The starting design was a helical minibinder of 63 residues, directed against a bacterial L-ectoine synthase.

Target sequence: MIVRTLENCRQTKRRVVAENWESVRMLLKDDNMGFSFHITTIYADTETHIHYQNHLESVFCMSGEGEIEVVGGKTYPIKPGTLYILDQHDEHFLRAYGGDMTMACVFNPPLTGQETHDQNGVYPLMEET

Starting binder sequence: SEFRRELAKLADDPEAAVAYIRQVLRETMGSGDHEFRRELYAALRVYRGALRRQRRQARRHSQ

Folding the sequences together gives this model.
């Protein structure tokens, strides 16, 4: 049995801060659940270019609003209650509109919590051979 | 473009510039004009930065 609170996790190295976002990593690879679970705040009026080539991601918008542009595809609105699913390792732009956007993020396979970000405040684009 | 002309009129008023850019973002939501939306967010980053600097200066002079 494991219990963690967002408040406690925010006070630890589970909290990662970038230019455009911050994330609290509440469930990670070492928990052996087969996925990771994060609470992420996307800062108001930001745009972030993201490409997770090694992970599928499901994202639920808890509050705020914005949009997701799929590279080579469409742009979709995001509002509270929106779930978007990056089932093709979709390269995308994630944007918050007007206020901070708070999201629950699930990755499978899980993140380790050791991933670094580039100077733009996002996880680096990762390519596989 | 109309956006760039209107924004130029607001260059000395970061709060108004941010409000205008947010209005254009709302009006063009779902348009599919990816290049324009990137331009809007780039402008928003600039003017939000200017607004933060203005607010810091106002706090220093506030009694």
């Amino acid at each position: 049995m494991i219990v963690r609170t967002l408040e406690n996790c925010r006070q630890t190295k589970r909290r990662v801060v970038a230019e455009n976002w911050e994330s609290v990593r509440m469930l990670l690879k070492d928990d052996n659940m087969g996925f990771s679970f994060h609470i992420t705040t996307i800062y108001a009026d930001t745009e972030t270019h993201i490409h997770y080539q090694n992970h599928l991601e499901s994202v639920f918008c808890m509050s705020g609003e914005g949009e997701i542009e799929v590279v080579g595809g469409k742009t979709y609105p995001i509002k509270p209650g929106t779930l978007y699913i990056l089932d093709q390792h979709d390269e995308h732009f994630l944007r918050a509109y007007g206020g901070d956007m708070t999201m629950a993020c699930v990755f499978n396979p899980p993140l380790t919590g050791q991933e670094t970000h580039d100077q733009n405040g996002v996880y680096p684009l990762m390519e596989e051979t | 473009s109309e956006f760039r002309r209107e924004l130029a009129k607001l260059a000395d008023d970061p709060e108004a510039a941010v409000a205008y850019i947010r209005q254009v973002l709302r009006e063009t939501m779902g348009s599919g004009d990816h290049e324009f939306r990137r331009e809007l967010y780039a402008a928003l980053r600039v003017y939000r930065g200017a607004l933060r600097r203005q607010r810091r200066q106002a706090r220093r002079h506030s009694q």

All structures and binding effects described here were computed rather than measured, and may be in error.

The binder lay across several strands and loops of the target. From helix 2 and the following loop, R22, L25, R26 and M29 gathered around target Y97, and R22 also formed a salt bridge with target D45. Along helix 3, H34, R37 and R38 faced a strand surface bearing target E67, E69, F93 and R95. Further along that helix, Y41, L44 and R48 lay against target D45, while binder R45 paired with target E19. Each mutant was made from the best binder so far, termed the baseline, and compared with it.

## Mutant 1: R38H

Binder R38 formed a salt bridge with target E69 and rested against target F93, close to the positive charge of target R95. With R38H, the complex was predicted to form more readily, and this mutant became the baseline. The histidine kept the F93 contact and exchanged the salt bridge for hydrogen bonds to target E47 and R95. A largely neutral ring probably suited the site by turning repulsion from R95 into a favorable interaction.

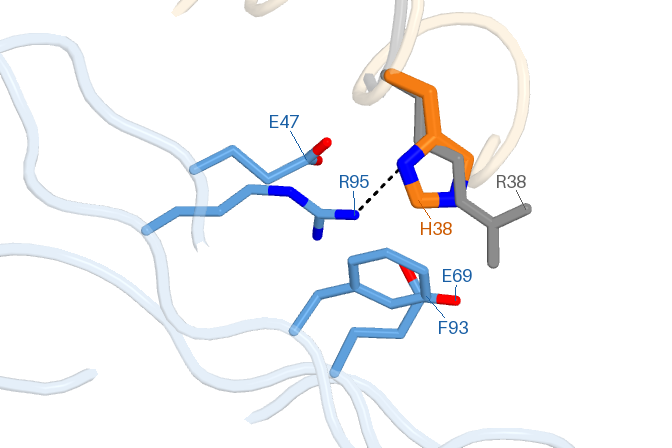
R38H is shown with target E47, E69, F93 and R95, with the old side chain in gray, the new one in orange and target residues in blue. These views use one predicted model apiece and draw its polar contacts as dashes; the text counts only contacts that most of the models share.

## Mutant 2: V18I

Binder V18, in helix 2, only grazed target D45. Predicted binding strength for V18I was about level with the baseline, and the change was not retained. Isoleucine made the same marginal contact, so its extra carbon apparently added little, and binder R22 lost its packing against D45.

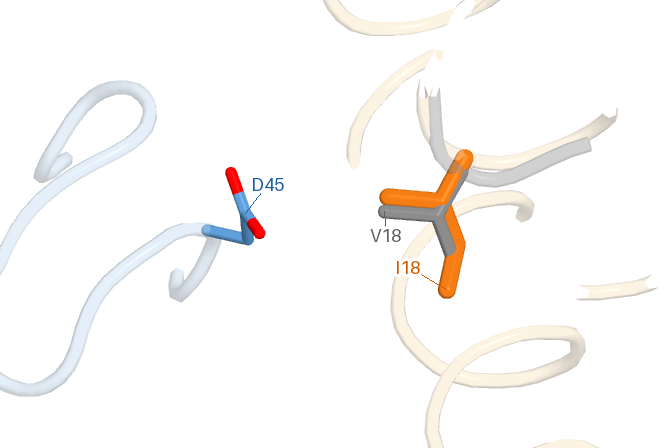
V18I is shown with target D45.

## Mutant 3: R22N+L44H

In the baseline, binder R22 lay against target D45 and G98 and formed a salt bridge with D45, which binder L44 also touched. Following R22N+L44H, the modelled complex showed severely impaired binding. The mutant could not be placed reliably on the target. Loss of the salt bridge and a more polar residue at position 44 were both plausible causes, but their effects could not be separated.

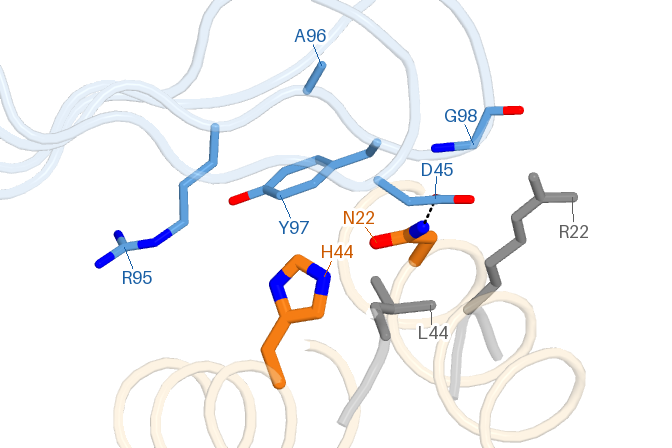
R22N+L44H is shown with target D45, R95, A96, Y97 and G98.

## Mutant 4: Y41N

Binder Y41 nestled among target D45, T46, E47 and R95 and formed a hydrogen bond to the backbone of target A96. With Y41N, the complex was expected to form far less readily. No dependable binding arrangement emerged. Asparagine was probably too short to fill the space of the ring or reach that backbone.

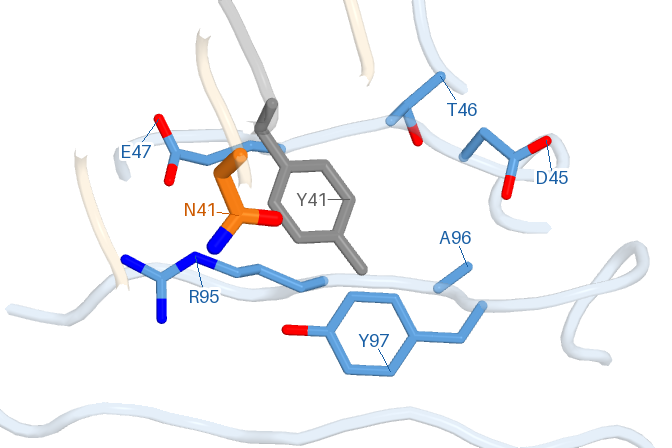
Y41N is shown with target D45, T46, E47, R95, A96 and Y97.

## Mutant 5: R22K+H38R

These changes replaced binder R22, the salt-bridge partner of target D45, and binder H38, which hydrogen-bonded to target E47 and R95. Computed binding strength for R22K+H38R was far lower than for the baseline, and the binder's position was uncertain. Arginine at 38 presumably restored the repulsion from R95. However, the starting design had tolerated that arginine and differed from this mutant only at position 22, suggesting that lysine was a poor substitute there despite its matching charge.

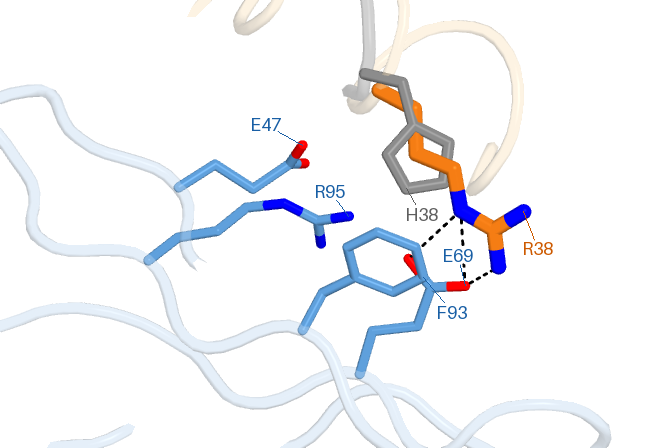
H38R is shown with target E47, E69, F93 and R95.

## Mutant 6: H38N

The ring of binder H38 linked target E47 and R95 while resting on target F93. Following H38N, predicted binding was greatly impaired, and no trustworthy contacts could be assigned. Asparagine can also donate and accept hydrogen bonds, so the reach and packing surface of the ring probably mattered as well.

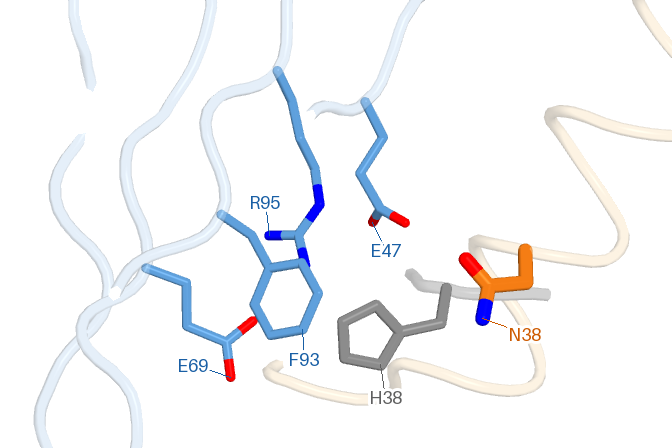
H38N is shown with target E47, E69, F93 and R95.

## Mutant 7: Y41K

Binder Y41 touched both acidic and basic target residues, including D45, E47 and R95. With Y41K, the complex was predicted to form much less readily. The model gave no reliable placement. Although lysine might complement the acids, it lacked the flat ring and hydroxyl and may have brought a positive charge too near R95.

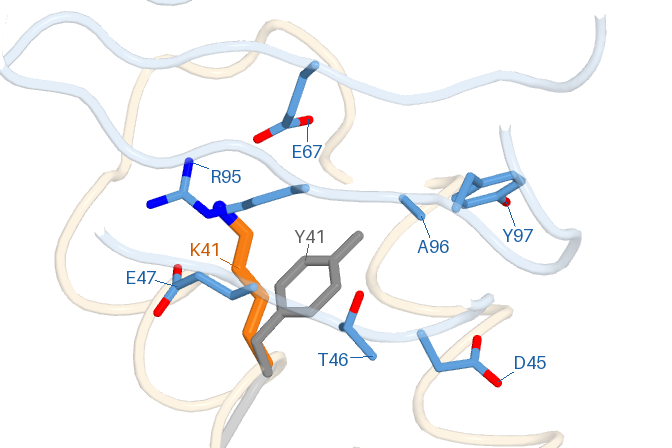
Y41K, laid onto the earlier design's pose, is shown with target D45, T46, E47, E67, R95, A96 and Y97.

## Mutant 8: L44Y

Binder L44, one helical turn beyond Y41, leaned against target D45. Modelled binding strength for L44Y was far below that of the baseline. Without a credible bound structure, the cause remained unclear, although the tyrosine hydroxyl may have been difficult to accommodate.

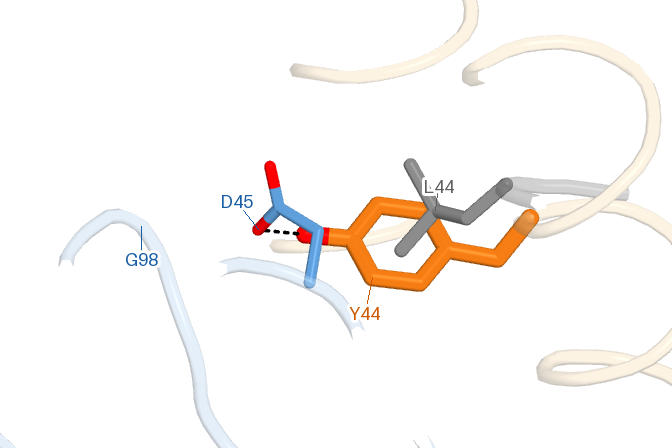
L44Y is shown with target D45 and G98.

## Mutant 9: L44F

Binder L44, with its contact to target D45, was next replaced by phenylalanine. Following L44F, the complex showed improved predicted binding, and the baseline became R38H+L44F. F44 touched the same target residue, perhaps fitting it more closely with its broad, flat face. The contrast with tyrosine implicated the hydroxyl, rather than the ring, in the preceding result.

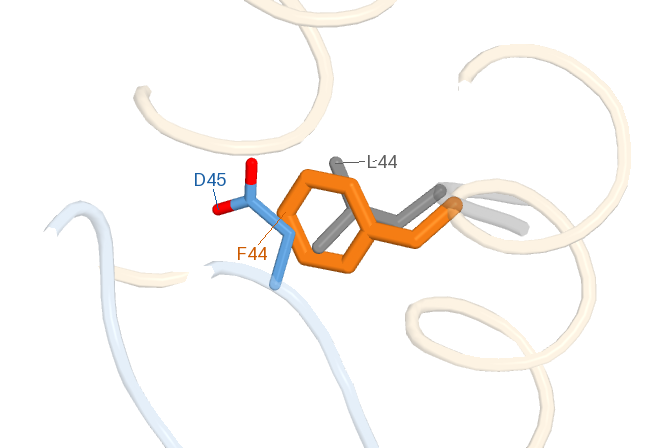
L44F is shown with target D45.

## Mutant 10: R37Y

Binder R37 formed a salt bridge with target E67 but lay near the like charge of target R95. With R37Y, the complex was expected to form far less readily. Tyrosine lay against R95, but the salt bridge disappeared, as did the hydrogen bonds from binder H34 to target T75 and from binder H38 to R95. These losses apparently outweighed any relief of repulsion.

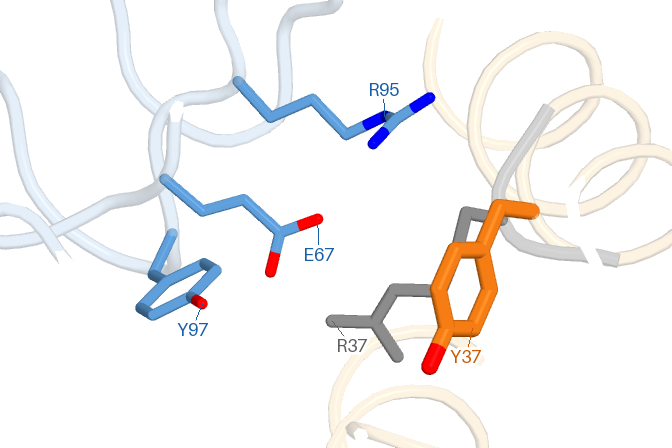
R37Y is shown with target E67, R95 and Y97.

## Mutant 11: R37L

Leucine likewise replaced binder R37, the charged partner of target E67. Predicted binding strength for R37L was lower than for the baseline. Leucine contacted target R95, while the salt bridge and the hydrogen bond between binder H38 and R95 were again lost. Binder H34 kept its bond to target T75, which may explain why the penalty was smaller than with tyrosine.

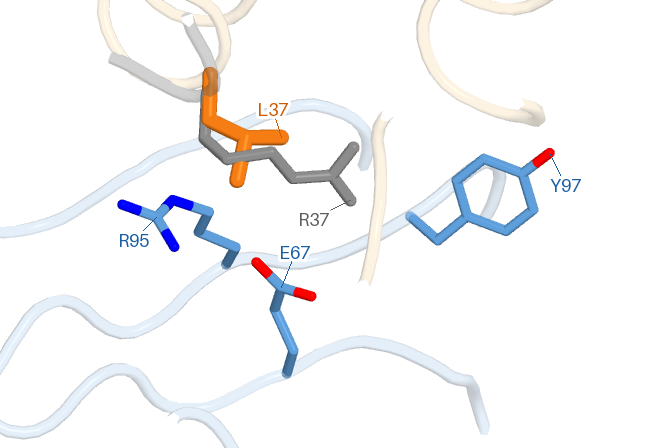
R37L is shown with target E67, R95 and Y97.

## Mutant 12: H38D

Binder H38 touched target F93 and hydrogen-bonded to the oppositely charged target residues E47 and R95. Following H38D, computed binding was severely impaired, with no well-defined complex. Aspartate might have attracted R95, but it offered little packing surface and was probably repelled by target E47 and E69.

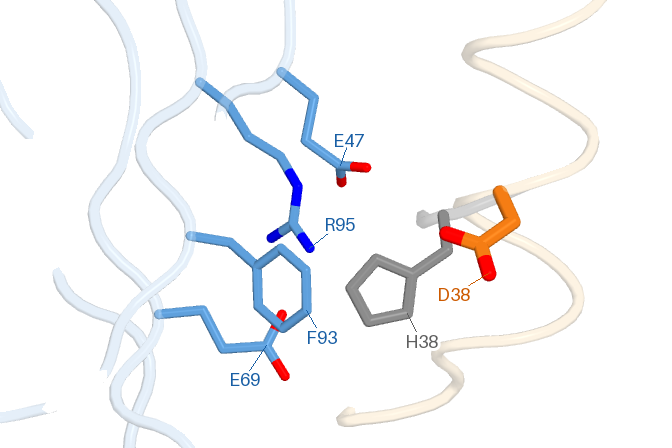
H38D is shown with target E47, E69, F93 and R95.

## Mutant 13: Y41W

The ring of binder Y41 sat against target D45, T46, E47 and R95, with a hydrogen bond reaching the target A96 backbone. With Y41W, the complex was predicted to form much less readily, and its geometry was unresolved. Aromatic character alone thus seemed insufficient, perhaps because tryptophan is wider and has no hydroxyl.

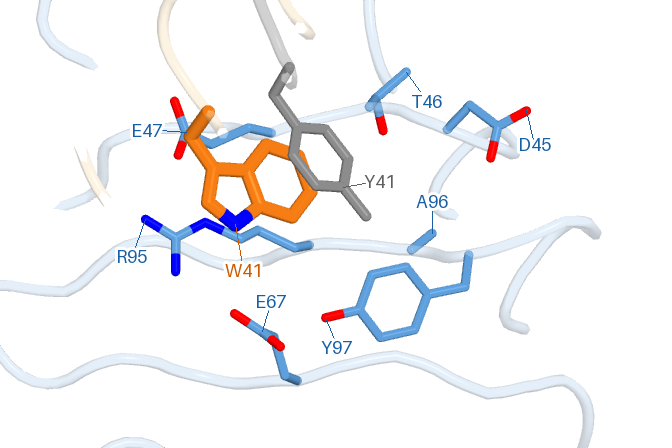
Y41W is shown with target D45, T46, E47, E67, R95, A96 and Y97.

## Mutant 14: Y41V

Binder Y41 spanned the target segments D45–E47 and R95–A96. Expected binding strength for Y41V was far lower than for the baseline. No convincing placement was obtained. Valine probably left the site underfilled, its side chain could not form a hydrogen bond, and its branching near the backbone may have suited the helix poorly.

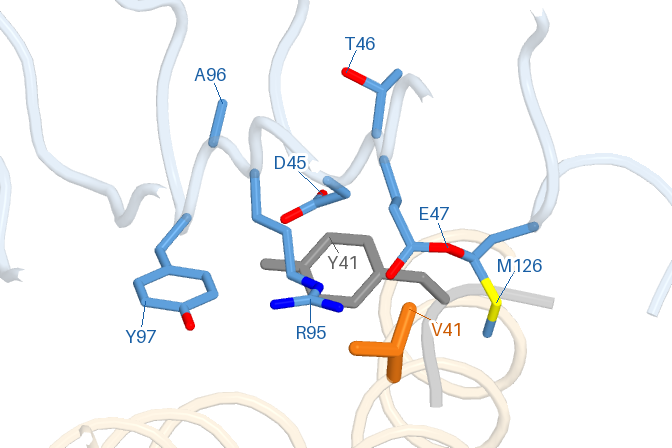
Y41V is shown with target D45, T46, E47, R95, A96, Y97 and M126.

## Mutant 15: V18I+H34K

Binder V18 made only glancing contact with target D45, whereas binder H34 rested on target E69 and hydrogen-bonded to it and to target T75. Following V18I+H34K, the modelled complex showed improved binding, and both changes entered the baseline. I18 remained peripheral. K34 lay along E69 and exchanged the earlier hydrogen bonds for one to the backbone of target G73. Binder R22 also gained a hydrogen bond to the target G98 backbone, and binder R37 gained packing against target R95. Lysine plausibly suited this acidic edge, and V18I alone had made little difference earlier, but H34K was not tested alone and a joint effect remained possible.

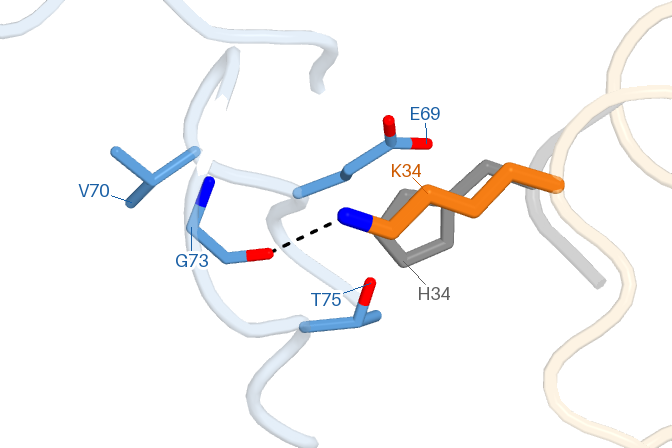
H34K is shown with target E69, V70, G73 and T75.

## Mutant 16: F44L

Binder F44, which lay against target D45, was returned to leucine. With F44L, the complex was predicted to form far less readily, so phenylalanine was retained. Leucine still touched D45, but packing was lost between binder L25 and target Y97 and between binder R48 and target T46. The ring may therefore have helped to seat both helices on the target.

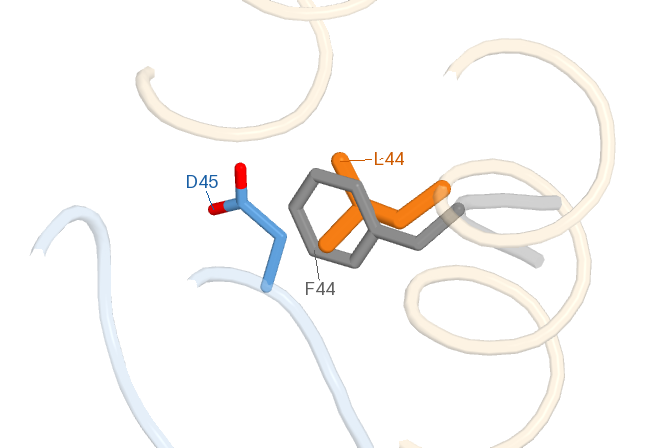
F44L is shown with target D45.

## Final design and target preferences

The best design was mutant 15, carrying V18I+H34K+R38H+L44F. Its predicted binding was far better than that of the starting design, and its interface was modelled with confidence.

Final binder sequence: SEFRRELAKLADDPEAAIAYIRQVLRETMGSGDKEFRHELYAAFRVYRGALRRQRRQARRHSQ

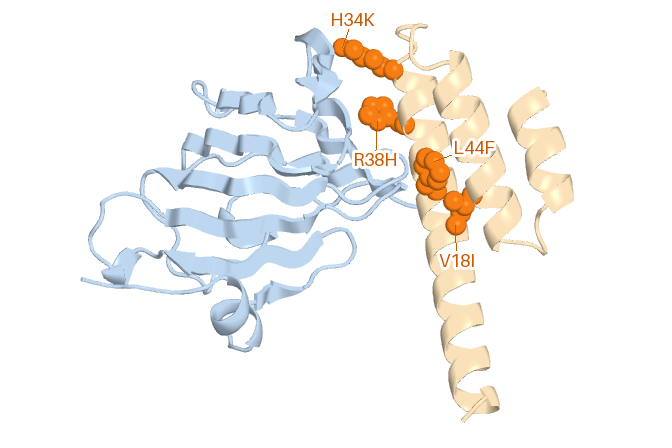
The whole final complex is shown with the target in pale blue, the binder in pale orange and the side chains that differ from the start as orange spheres.

The predictions favored an interface centered on binder Y41, whose ring and hydrogen bond to the target backbone were not matched by asparagine, lysine, tryptophan or valine. Around target D45, they favored arginine at binder position 22 and an aromatic ring without a hydroxyl at 44. On the mixed charges of the target strands, they favored a compact, hydrogen-bonding histidine at binder position 38, arginine at 37 to pair with target E67, and lysine at 34, tested only alongside I18. Binder L25 and M29 covered target Y97, binder R45 paired with target E19 and E128, and binder R48 contacted target A44–T46, although these positions were not varied.

The predictions argued against replacing binder Y41, exchanging R37 for an uncharged residue, placing a charged or short side chain at 38, or introducing tyrosine at 44. Both mutants lacking R22 also fared poorly, although each carried a second change.